How does an antibody grip a surface where acidic side chains sit right beside greasy ones? Covering a carboxylate costs it its water, so it needs a polar partner, while the hydrophobic patch next door needs a close fit. That is the problem posed by this site on a PqqD family protein from Actinomycetes.

Target sequence: MTPDSVPVPRLDVRFRNIRGQVLIARGEDALELTEAAAFVFRRIDGTRTVRRIGEELAAEYGIGADEAVTDAGDVLTHLAEAGFIGVEAPSS

Starting antibody Fv: VH: QVQLVQSGAEVKKPGASVKVSCKASGYTFTNYIIHWVRQAPGQGLEWMGRIDAGNGETKYAPRLQDRVTMTRDTSTSTVYMELSSLRSEDTAVYYCARERLALHQIEYWGQGTTVTVSS VL: DVVMTQSPLSLPVTLGQPASISCKSSQSLQDKFGFNYLNWFQQRPGQSPRRLIYEASNRASGVPDRFSGSGSGTDFTLKISRVEAEDVGVYYCMQDFELPYTFGQGTRLEIK

Co-folded model of the target and the binder:
């Protein structure tokens, strides 16, 4: 994903937060997220870009914006490749 | 900018203990995991353990678990690694290293602390 | 513990020529989603290690594109397409698939 990519939520993904441990599941596949990765996941709404999600991550966790956009992008790419989220096709 | 600044070089006798500090700046200390890795002269890298700066939970390499203790002080944004019952083979450069925020990957390294154990 | 084996341990290279370093693990580093938990670090003389590659093939920020990683499962490769003088140092692979994390023995790259 690039900073201009727009991740899209999937309706068949379940989210659980049990005593600070965050799991997402789709069918029989499950993935544990760090707290910061869970923050990124919860910002996916089909309209926020990777850049915007990264900037929100930077503000929440007190890190530099460039570092946060890179971290968010890598998390979102992981989630897309594992089949837990979609990516909106580029316009035009 | 992320910085990990370690305490100065130490010279110790066999049987003593050493406590190395790693002071963090440029980020929110309690959100991250810090690892310790050492390197004996002319040799490779050995992972020693990690500490969650937020809750103090530790995991140690099994080979060292009887002798290593990692702690942190949130008021000074500092992690500590203490190694007891020192032997000459503990002579090494000791590094602290921080993970990425959202991924469990070692990314930023301190400058290293030389610990020399000699009789 | 996962044993990480690098070859060669010593790699003299002519400036401007390619270099290739092999890393093999005693068990698969690949999870069920296909992600490989293998990293490459560079340690220049007198310096701390620097992350080059994560997840087998992703370059870290600020790493030149002459560095590339490939491989999966148990067999991994770091390549430098054209070695420069600044590339002198020791290269380590590291697995972060399971604790304790373990490193290869290191490959010393020198300009001959």
């Amino acid at each position: 994903m690039t900073p201009d990519s727009v991740p899209v939520p999937r309706l068949d993904v379940r989210f659980r937060n049990i005593r600070g441990q965050v799991l997402i599941a789709r069918g029989e596949d499950a993935l544990e997220l760090t707290e910061a990765a869970a923050f990124v996941f919860r910002r996916i709404d089909g309209t926020r870009t990777v850049r915007r999600i990264g900037e929100e991550l930077a503000a929440e966790y007190g890190i530099g914006a460039d570092e946060a956009v890179t971290d968010a992008g890598d998390v979102l790419t992981h989630l897309a490749e594992a089949g837990f989220i979609g990516v909106e096709a580029p316009s035009s | 900018q992320v910085q990990l600044v370690q305490s100065g070089a130490e010279v110790k006798k066999p049987g003593a203990s050493v406590k190395v500090s790693c002071k963090a700046s440029g980020y929110t200390f309690t959100n991250y995991i810090i690892h310790w890795v050492r390197q004996a002269p002319g040799q490779g890298l050995e992972w020693m353990g990690r500490i969650d700066a937020g809750n103090g939970e530790t995991k140690y390499a099994p080979r060292l678990q009887d002798r290593v203790t990692m702690t942190r002080d949130t008021s000074t944004s500092t992690v500590y690694m203490e190694l007891s019952s020192l032997r000459s083979e503990d002579t090494a450069v000791y590094y602290c290293a921080r993970e990425r925020l959202a991924l469990h990957q070692i990314e930023y390294w301190g400058q290293g602390t030389t610990v020399t154990v000699s009789s | 513990d996962v044993v990480m084996t690098q070859s060669p341990l010593s790699l003299p290279v002519t400036l401007g020529q390619p270099a290739s370093i092999s890393c093999k693990s005693s068990q698969s580093l690949q999870d069920k989603f296909g992600f490989n938990y293998l990293n490459w670090f560079q340690q220049r003389p007198g310096q701390s290690p620097r992350r080059l590659i994560y997840e087998a093939s992703n370059r870290a920020s600020g790493v030149p594109d002459r560095f590339s990683g490939s491989g999966s499962g148990t067999d991994f490769t770091l390549k430098i397409s054209r070695v420069e003088a600044e590339d002198v140092g020791v290269y380590y692979c590291m697995q972060d698939f399971e604790l304790p994390y373990t490193f290869g023995q290191g490959t010393r790259l020198e300009i001959k």

All structures and outcomes here come from computed models of the complex, not from measurement. Residues are numbered sequentially along each chain, without an antibody numbering scheme. Each mutant is compared with the reference, the best design so far.

## Heavy-chain His104

Q: What does leucine in place of heavy-chain His104, in CDR-H3, do?

A: The mutant ranks worse. Both side chains rest against target Thr34, and small shifts elsewhere in the interface do not clearly explain the loss. Histidine stays.

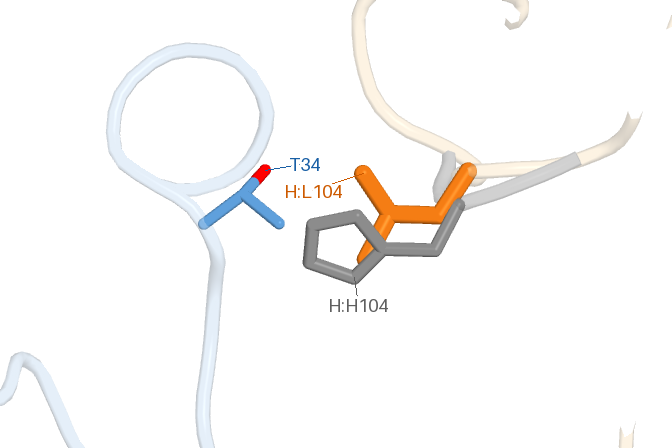
Leucine (orange, new) in place of heavy-chain His104 (gray, old), with target Thr34 in blue. Dashes in these pictures mark polar contacts in a single prediction; the text goes by what most predictions agree on, which may be fewer bonds.

## Light-chain Phe35

Q: How does asparagine fare in place of light-chain Phe35, in CDR-L1?

A: It ranks worse. The phenyl ring lies against His78, Glu81 and Ala82 on a target helix, whereas asparagine only grazes His78 and Glu81. The smaller, polar side chain probably covers too little of this surface.

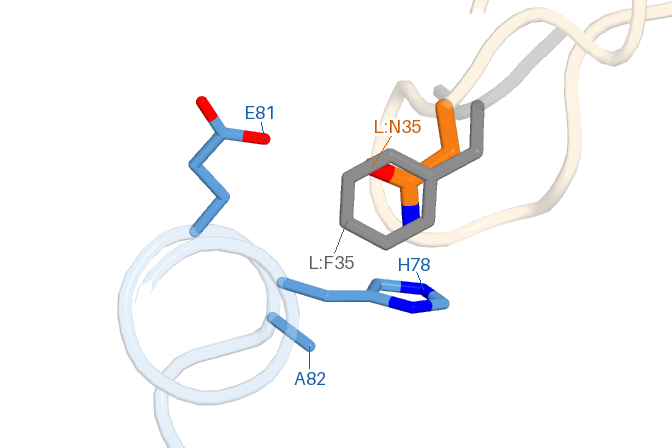
Asparagine in place of light-chain Phe35, with target His78, Glu81 and Ala82.

## Heavy-chain Leu103

Q: What about phenylalanine in place of heavy-chain Leu103, in CDR-H3?

A: This ranks better and becomes the reference. Leucine meets target Val75; phenylalanine keeps that contact and reaches Asp74 and His78 too. The broad ring seems suited to spanning neighboring turns of the helix.

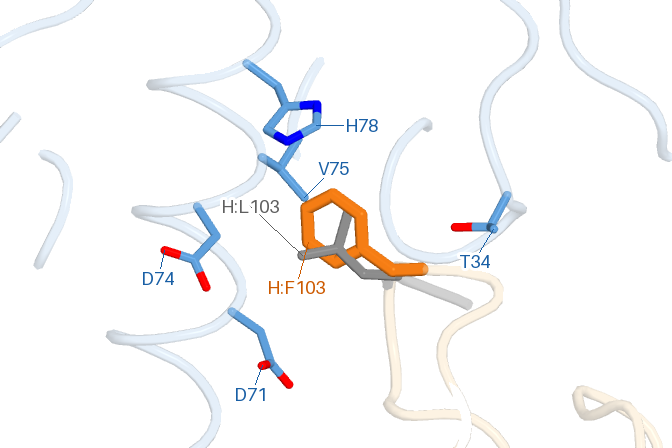
Phenylalanine in place of heavy-chain Leu103, with target Asp74, Val75 and His78.

## Heavy-chain Ala102

Q: Next door, what comes of isoleucine in place of heavy-chain Ala102?

A: The design ranks worse. The backbone hydrogen bond to target Thr34 survives, but the side chain trades contact with Ala37 for Ala36, Asp71 and Val75. Extra contact need not help: isoleucine may crowd the Asp71 carboxylate without offering it a hydrogen bond.

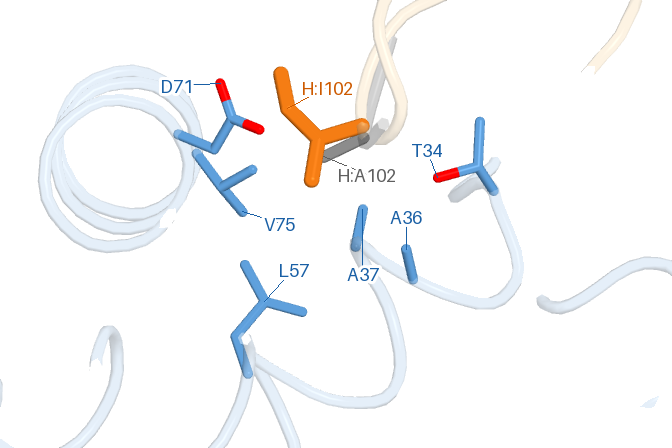
Isoleucine in place of heavy-chain Ala102, with target Thr34, Ala36, Ala37, Asp71 and Val75.

## Heavy-chain Ala102 again

Q: And serine in place of heavy-chain Ala102?

A: Serine ranks better and is carried forward. It keeps alanine's contacts with target Thr34 and Ala37, and hydrogen-bonds to Asp71 through both backbone and hydroxyl. Read alongside isoleucine, this suggests a spot that suits a small hydrogen-bond donor.

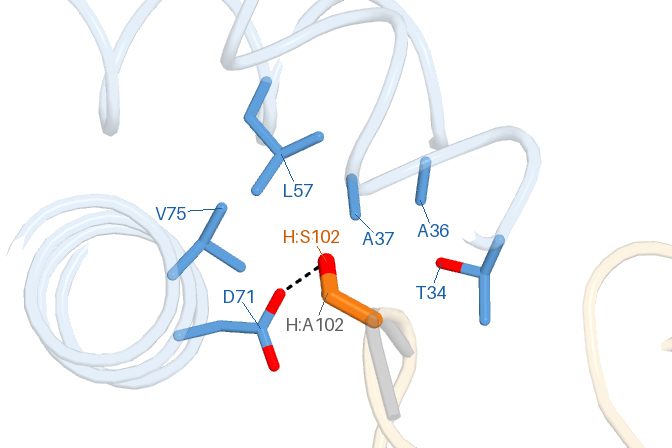
Serine in place of heavy-chain Ala102, with target Thr34, Ala37 and Asp71.

## Heavy-chain Glu107

Q: What happens with methionine in place of heavy-chain Glu107, in CDR-H3?

A: The ranking is about the same, so glutamate stays. Methionine removes a negative charge near target Glu67 and only brushes that residue, while heavy-chain Leu101 gains contact with target Ile63. The apparent repulsion may cost little.

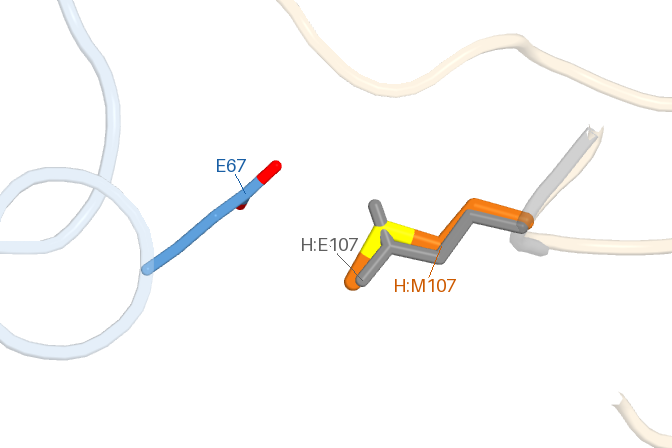
Methionine in place of heavy-chain Glu107, with target Glu67.

## Heavy-chain Glu57

Q: How does aspartate in place of heavy-chain Glu57, in CDR-H2, compare?

A: It ranks about level with the reference and is not kept. The charge is unchanged, and neither side chain makes lasting contact with the target.

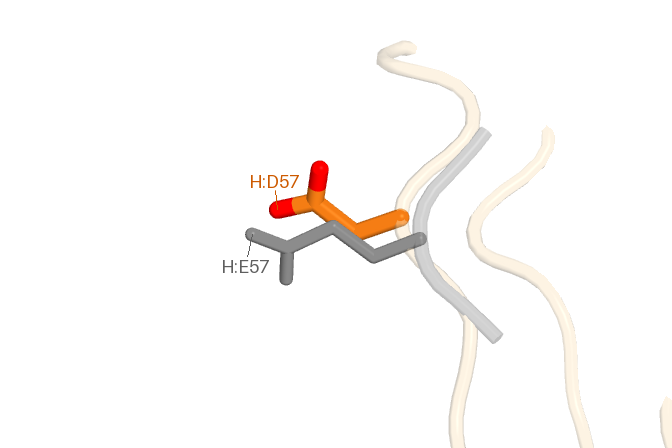
Aspartate in place of heavy-chain Glu57, with no target residue near enough to show.

## Heavy-chain Arg100

Q: What follows from glycine in place of heavy-chain Arg100, in CDR-H3?

A: This mutant ranks far worse. Arginine forms salt bridges with target Asp71 and Asp74 and leans on the latter; with glycine, the antibody cannot be placed reliably. Lost charge pairing is a likely cause, and a floppier loop may contribute.

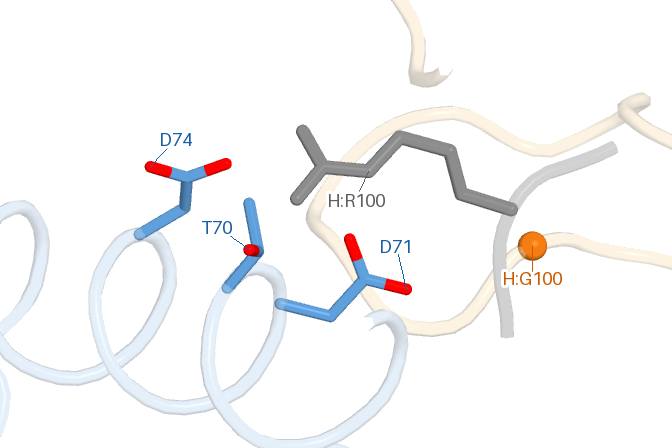
Glycine in place of heavy-chain Arg100, with target Thr70, Asp71 and Asp74.

## Heavy-chain Ile34

Q: What does methionine in place of heavy-chain Ile34, in CDR-H1, do?

A: The ranking hardly moves, and the reference stands. Neither residue engages the target consistently.

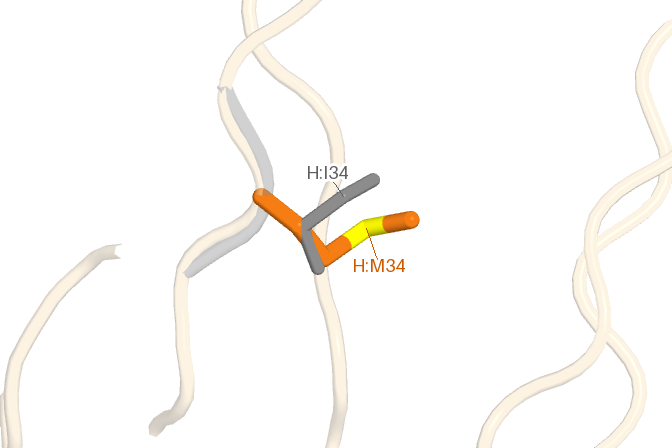
Methionine in place of heavy-chain Ile34, with no target residue close enough to draw.

## Mutations in CDR-H3, L1 and L2

Q: What if serine in place of heavy-chain Leu101 is combined with light-chain glutamate in place of Lys32, tyrosine in place of Phe35 and proline in place of Glu55?

A: The combination ranks far worse and yields no dependable model of the complex. In the reference, Leu101 nestles against target Ala36, Leu57 and Tyr61, Lys32 pairs with target Asp29, and Phe35 and Glu55 both meet target His78. Serine gives up hydrophobic bulk, glutamate reverses a charge and proline constrains the backbone, but no single mutation can be blamed.

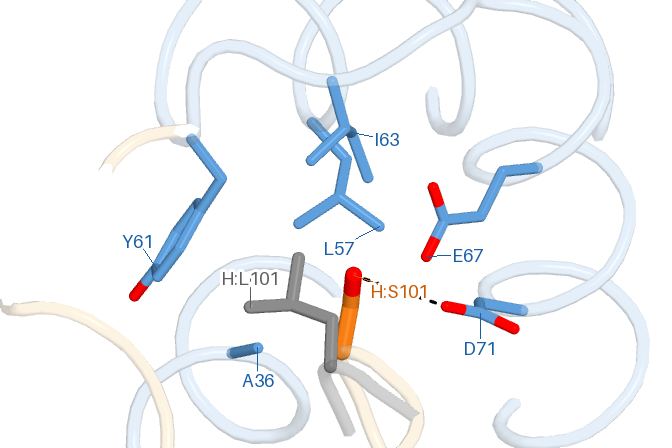
Serine in place of heavy-chain Leu101, with target Ala36, Leu57, Tyr61 and Ile63.

## Light-chain Glu55

Q: How does phenylalanine fare in place of light-chain Glu55, in CDR-L2?

A: It ranks about the same and is set aside. Glutamate sits against target His78 and hydrogen-bonds to it, while phenylalanine merely skims it. That bond appears to add little.

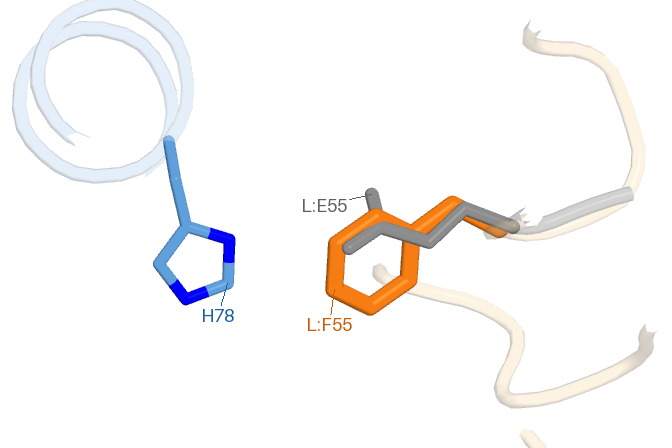
Phenylalanine in place of light-chain Glu55, with target His78.

## Light-chain Glu55 again

Q: What about serine in place of light-chain Glu55?

A: Again the ranking is essentially unchanged, and glutamate remains. Serine lets go of target His78 altogether, strengthening the inference that this contact is dispensable.

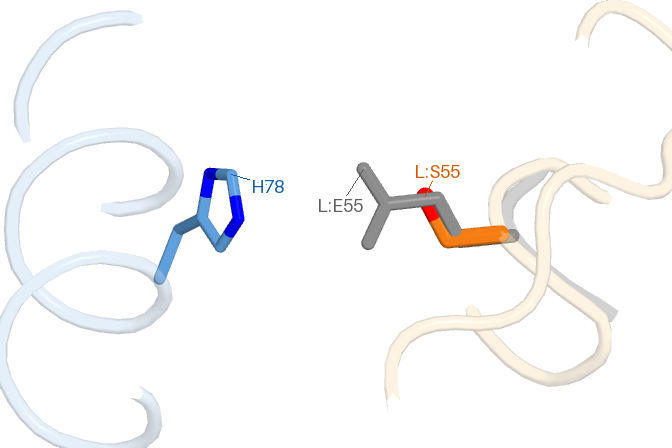
Serine in place of light-chain Glu55, with target His78.

## Mutations in CDR-H1, L1 and L2

Q: What comes of isoleucine in place of each of heavy-chain Thr28, light-chain Phe33 and light-chain Phe35, plus glutamine in place of light-chain Glu55?

A: The result ranks far worse. Heavy-chain position 28 exchanges hydrogen bonds to the backbone of target Tyr61 and Gly62 for simple packing. On the light chain, position 33 keeps target Leu31 and Phe84 but loses Asp29 and Ala82, and position 35 retains only His78. Light-chain Gln55 disengages, and the salt bridge from light-chain Lys32 to target Asp29 disappears.

Since position 55 tolerates other single mutations, the lost rings and threonine's hydrogen bonds are likelier causes, though their effects cannot be separated.

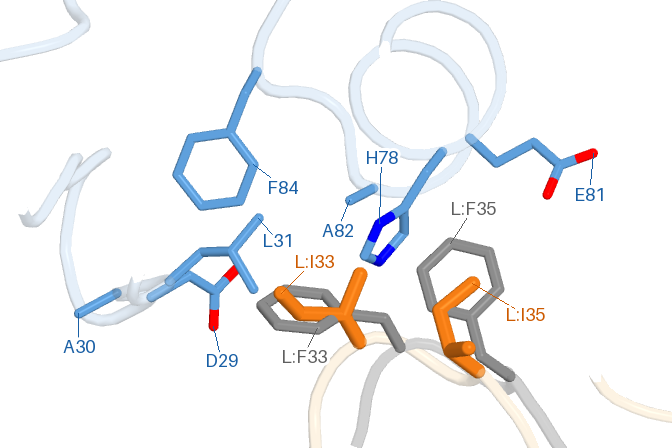
Isoleucine in place of light-chain Phe33 and Phe35, with target Asp29, Leu31, His78, Glu81, Ala82 and Phe84.

## Mutations in CDR-H2, H3 and L3

Q: What happens with aspartate in place of both heavy-chain Asn55 and Glu57, lysine in place of heavy-chain Tyr108, and tryptophan in place of light-chain Tyr101?

A: The mutant ranks better, and all four mutations enter the reference. The contacts do not readily explain why, as none of the new residues holds on to the target. Tyr108's faint touch on target Glu67 goes, and heavy-chain Leu101 picks up target Ile63, but that gain also appears with methionine at heavy-chain position 107, without benefit.

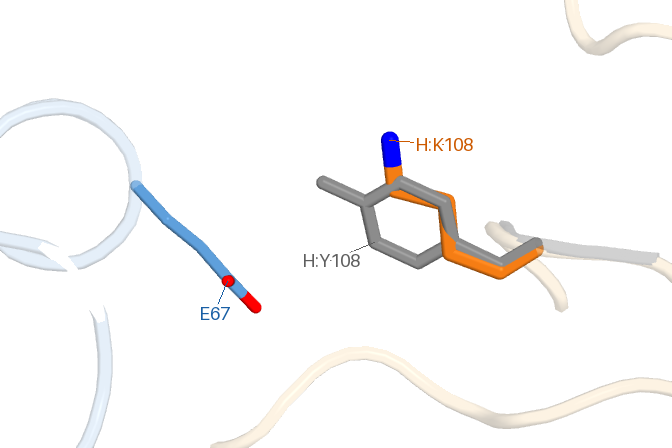
Lysine in place of heavy-chain Tyr108, with target Glu67.

## Mutations in CDR-H3 and L1

Q: How does the design fare with heavy-chain leucine in place of Arg98, glutamate in place of Arg100 and threonine in place of Ser102, plus methionine in place of light-chain Phe33?

A: It ranks far worse, with no trustworthy placement on the target. The replaced arginines form salt bridges to target Glu67, Asp71 and Asp74, so removing them and adding an acid plausibly turns attraction into repulsion. Disturbing serine's bonds to target Asp71, or the ring's fit against target Leu31 and Phe84, may also matter.

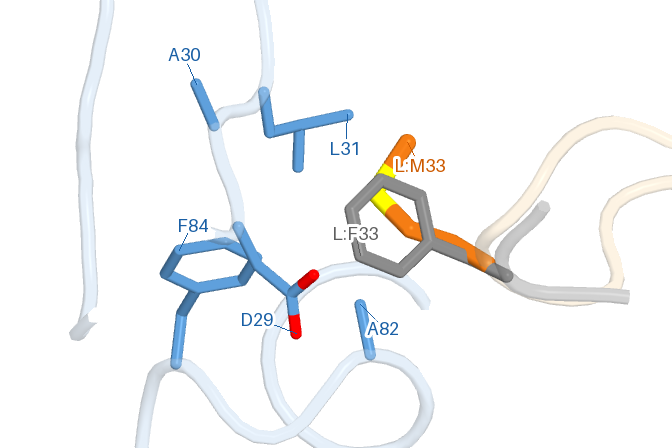
Methionine in place of light-chain Phe33, overlaid on the earlier design's pose, with target Asp29, Leu31, Ala82 and Phe84.

## What the predictions favor

The best design ranks far better than the start, and its interface is predicted with confidence. It carries heavy-chain Asp55, Asp57, Ser102, Phe103 and Lys108, and light-chain Trp101.

Final sequence: VH: QVQLVQSGAEVKKPGASVKVSCKASGYTFTNYIIHWVRQAPGQGLEWMGRIDAGDGDTKYAPRLQDRVTMTRDTSTSTVYMELSSLRSEDTAVYYCARERLSFHQIEKWGQGTTVTVSS VL: DVVMTQSPLSLPVTLGQPASISCKSSQSLQDKFGFNYLNWFQQRPGQSPRRLIYEASNRASGVPDRFSGSGSGTDFTLKISRVEAEDVGVYYCMQDFELPWTFGQGTRLEIK

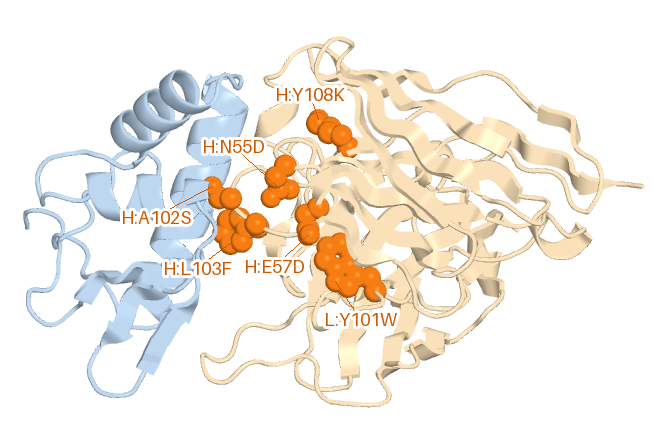
The final complex, with the target pale blue, the antibody pale orange and side chains that differ from the start as orange spheres.

The predictions favor a CDR-H3 that matches the target's mixed chemistry. Heavy-chain Arg98 and Arg100 supply positive charge for target Glu67, Asp71 and Asp74, with the clearest evidence for Arg100. Heavy-chain Leu101 fills the hydrophobic patch around target Leu57 and Tyr61, though it is never mutated alone. Position 102 does best with a small donor for target Asp71, position 103 with an aromatic ring along the helix, and position 104 with histidine over leucine.

On the flanks, the models favor light-chain Phe33 and Phe35 spread over target Leu31, His78, Ala82 and Phe84, while heavy-chain Thr28 and Asn31 hydrogen-bond to the backbone of target Tyr61. Light-chain position 55 and heavy-chain position 107 look tolerant. For predicted binding, avoid stripping positive charge from CDR-H3, putting greasy bulk at heavy-chain position 102, or trading the CDR-L1 rings for smaller side chains.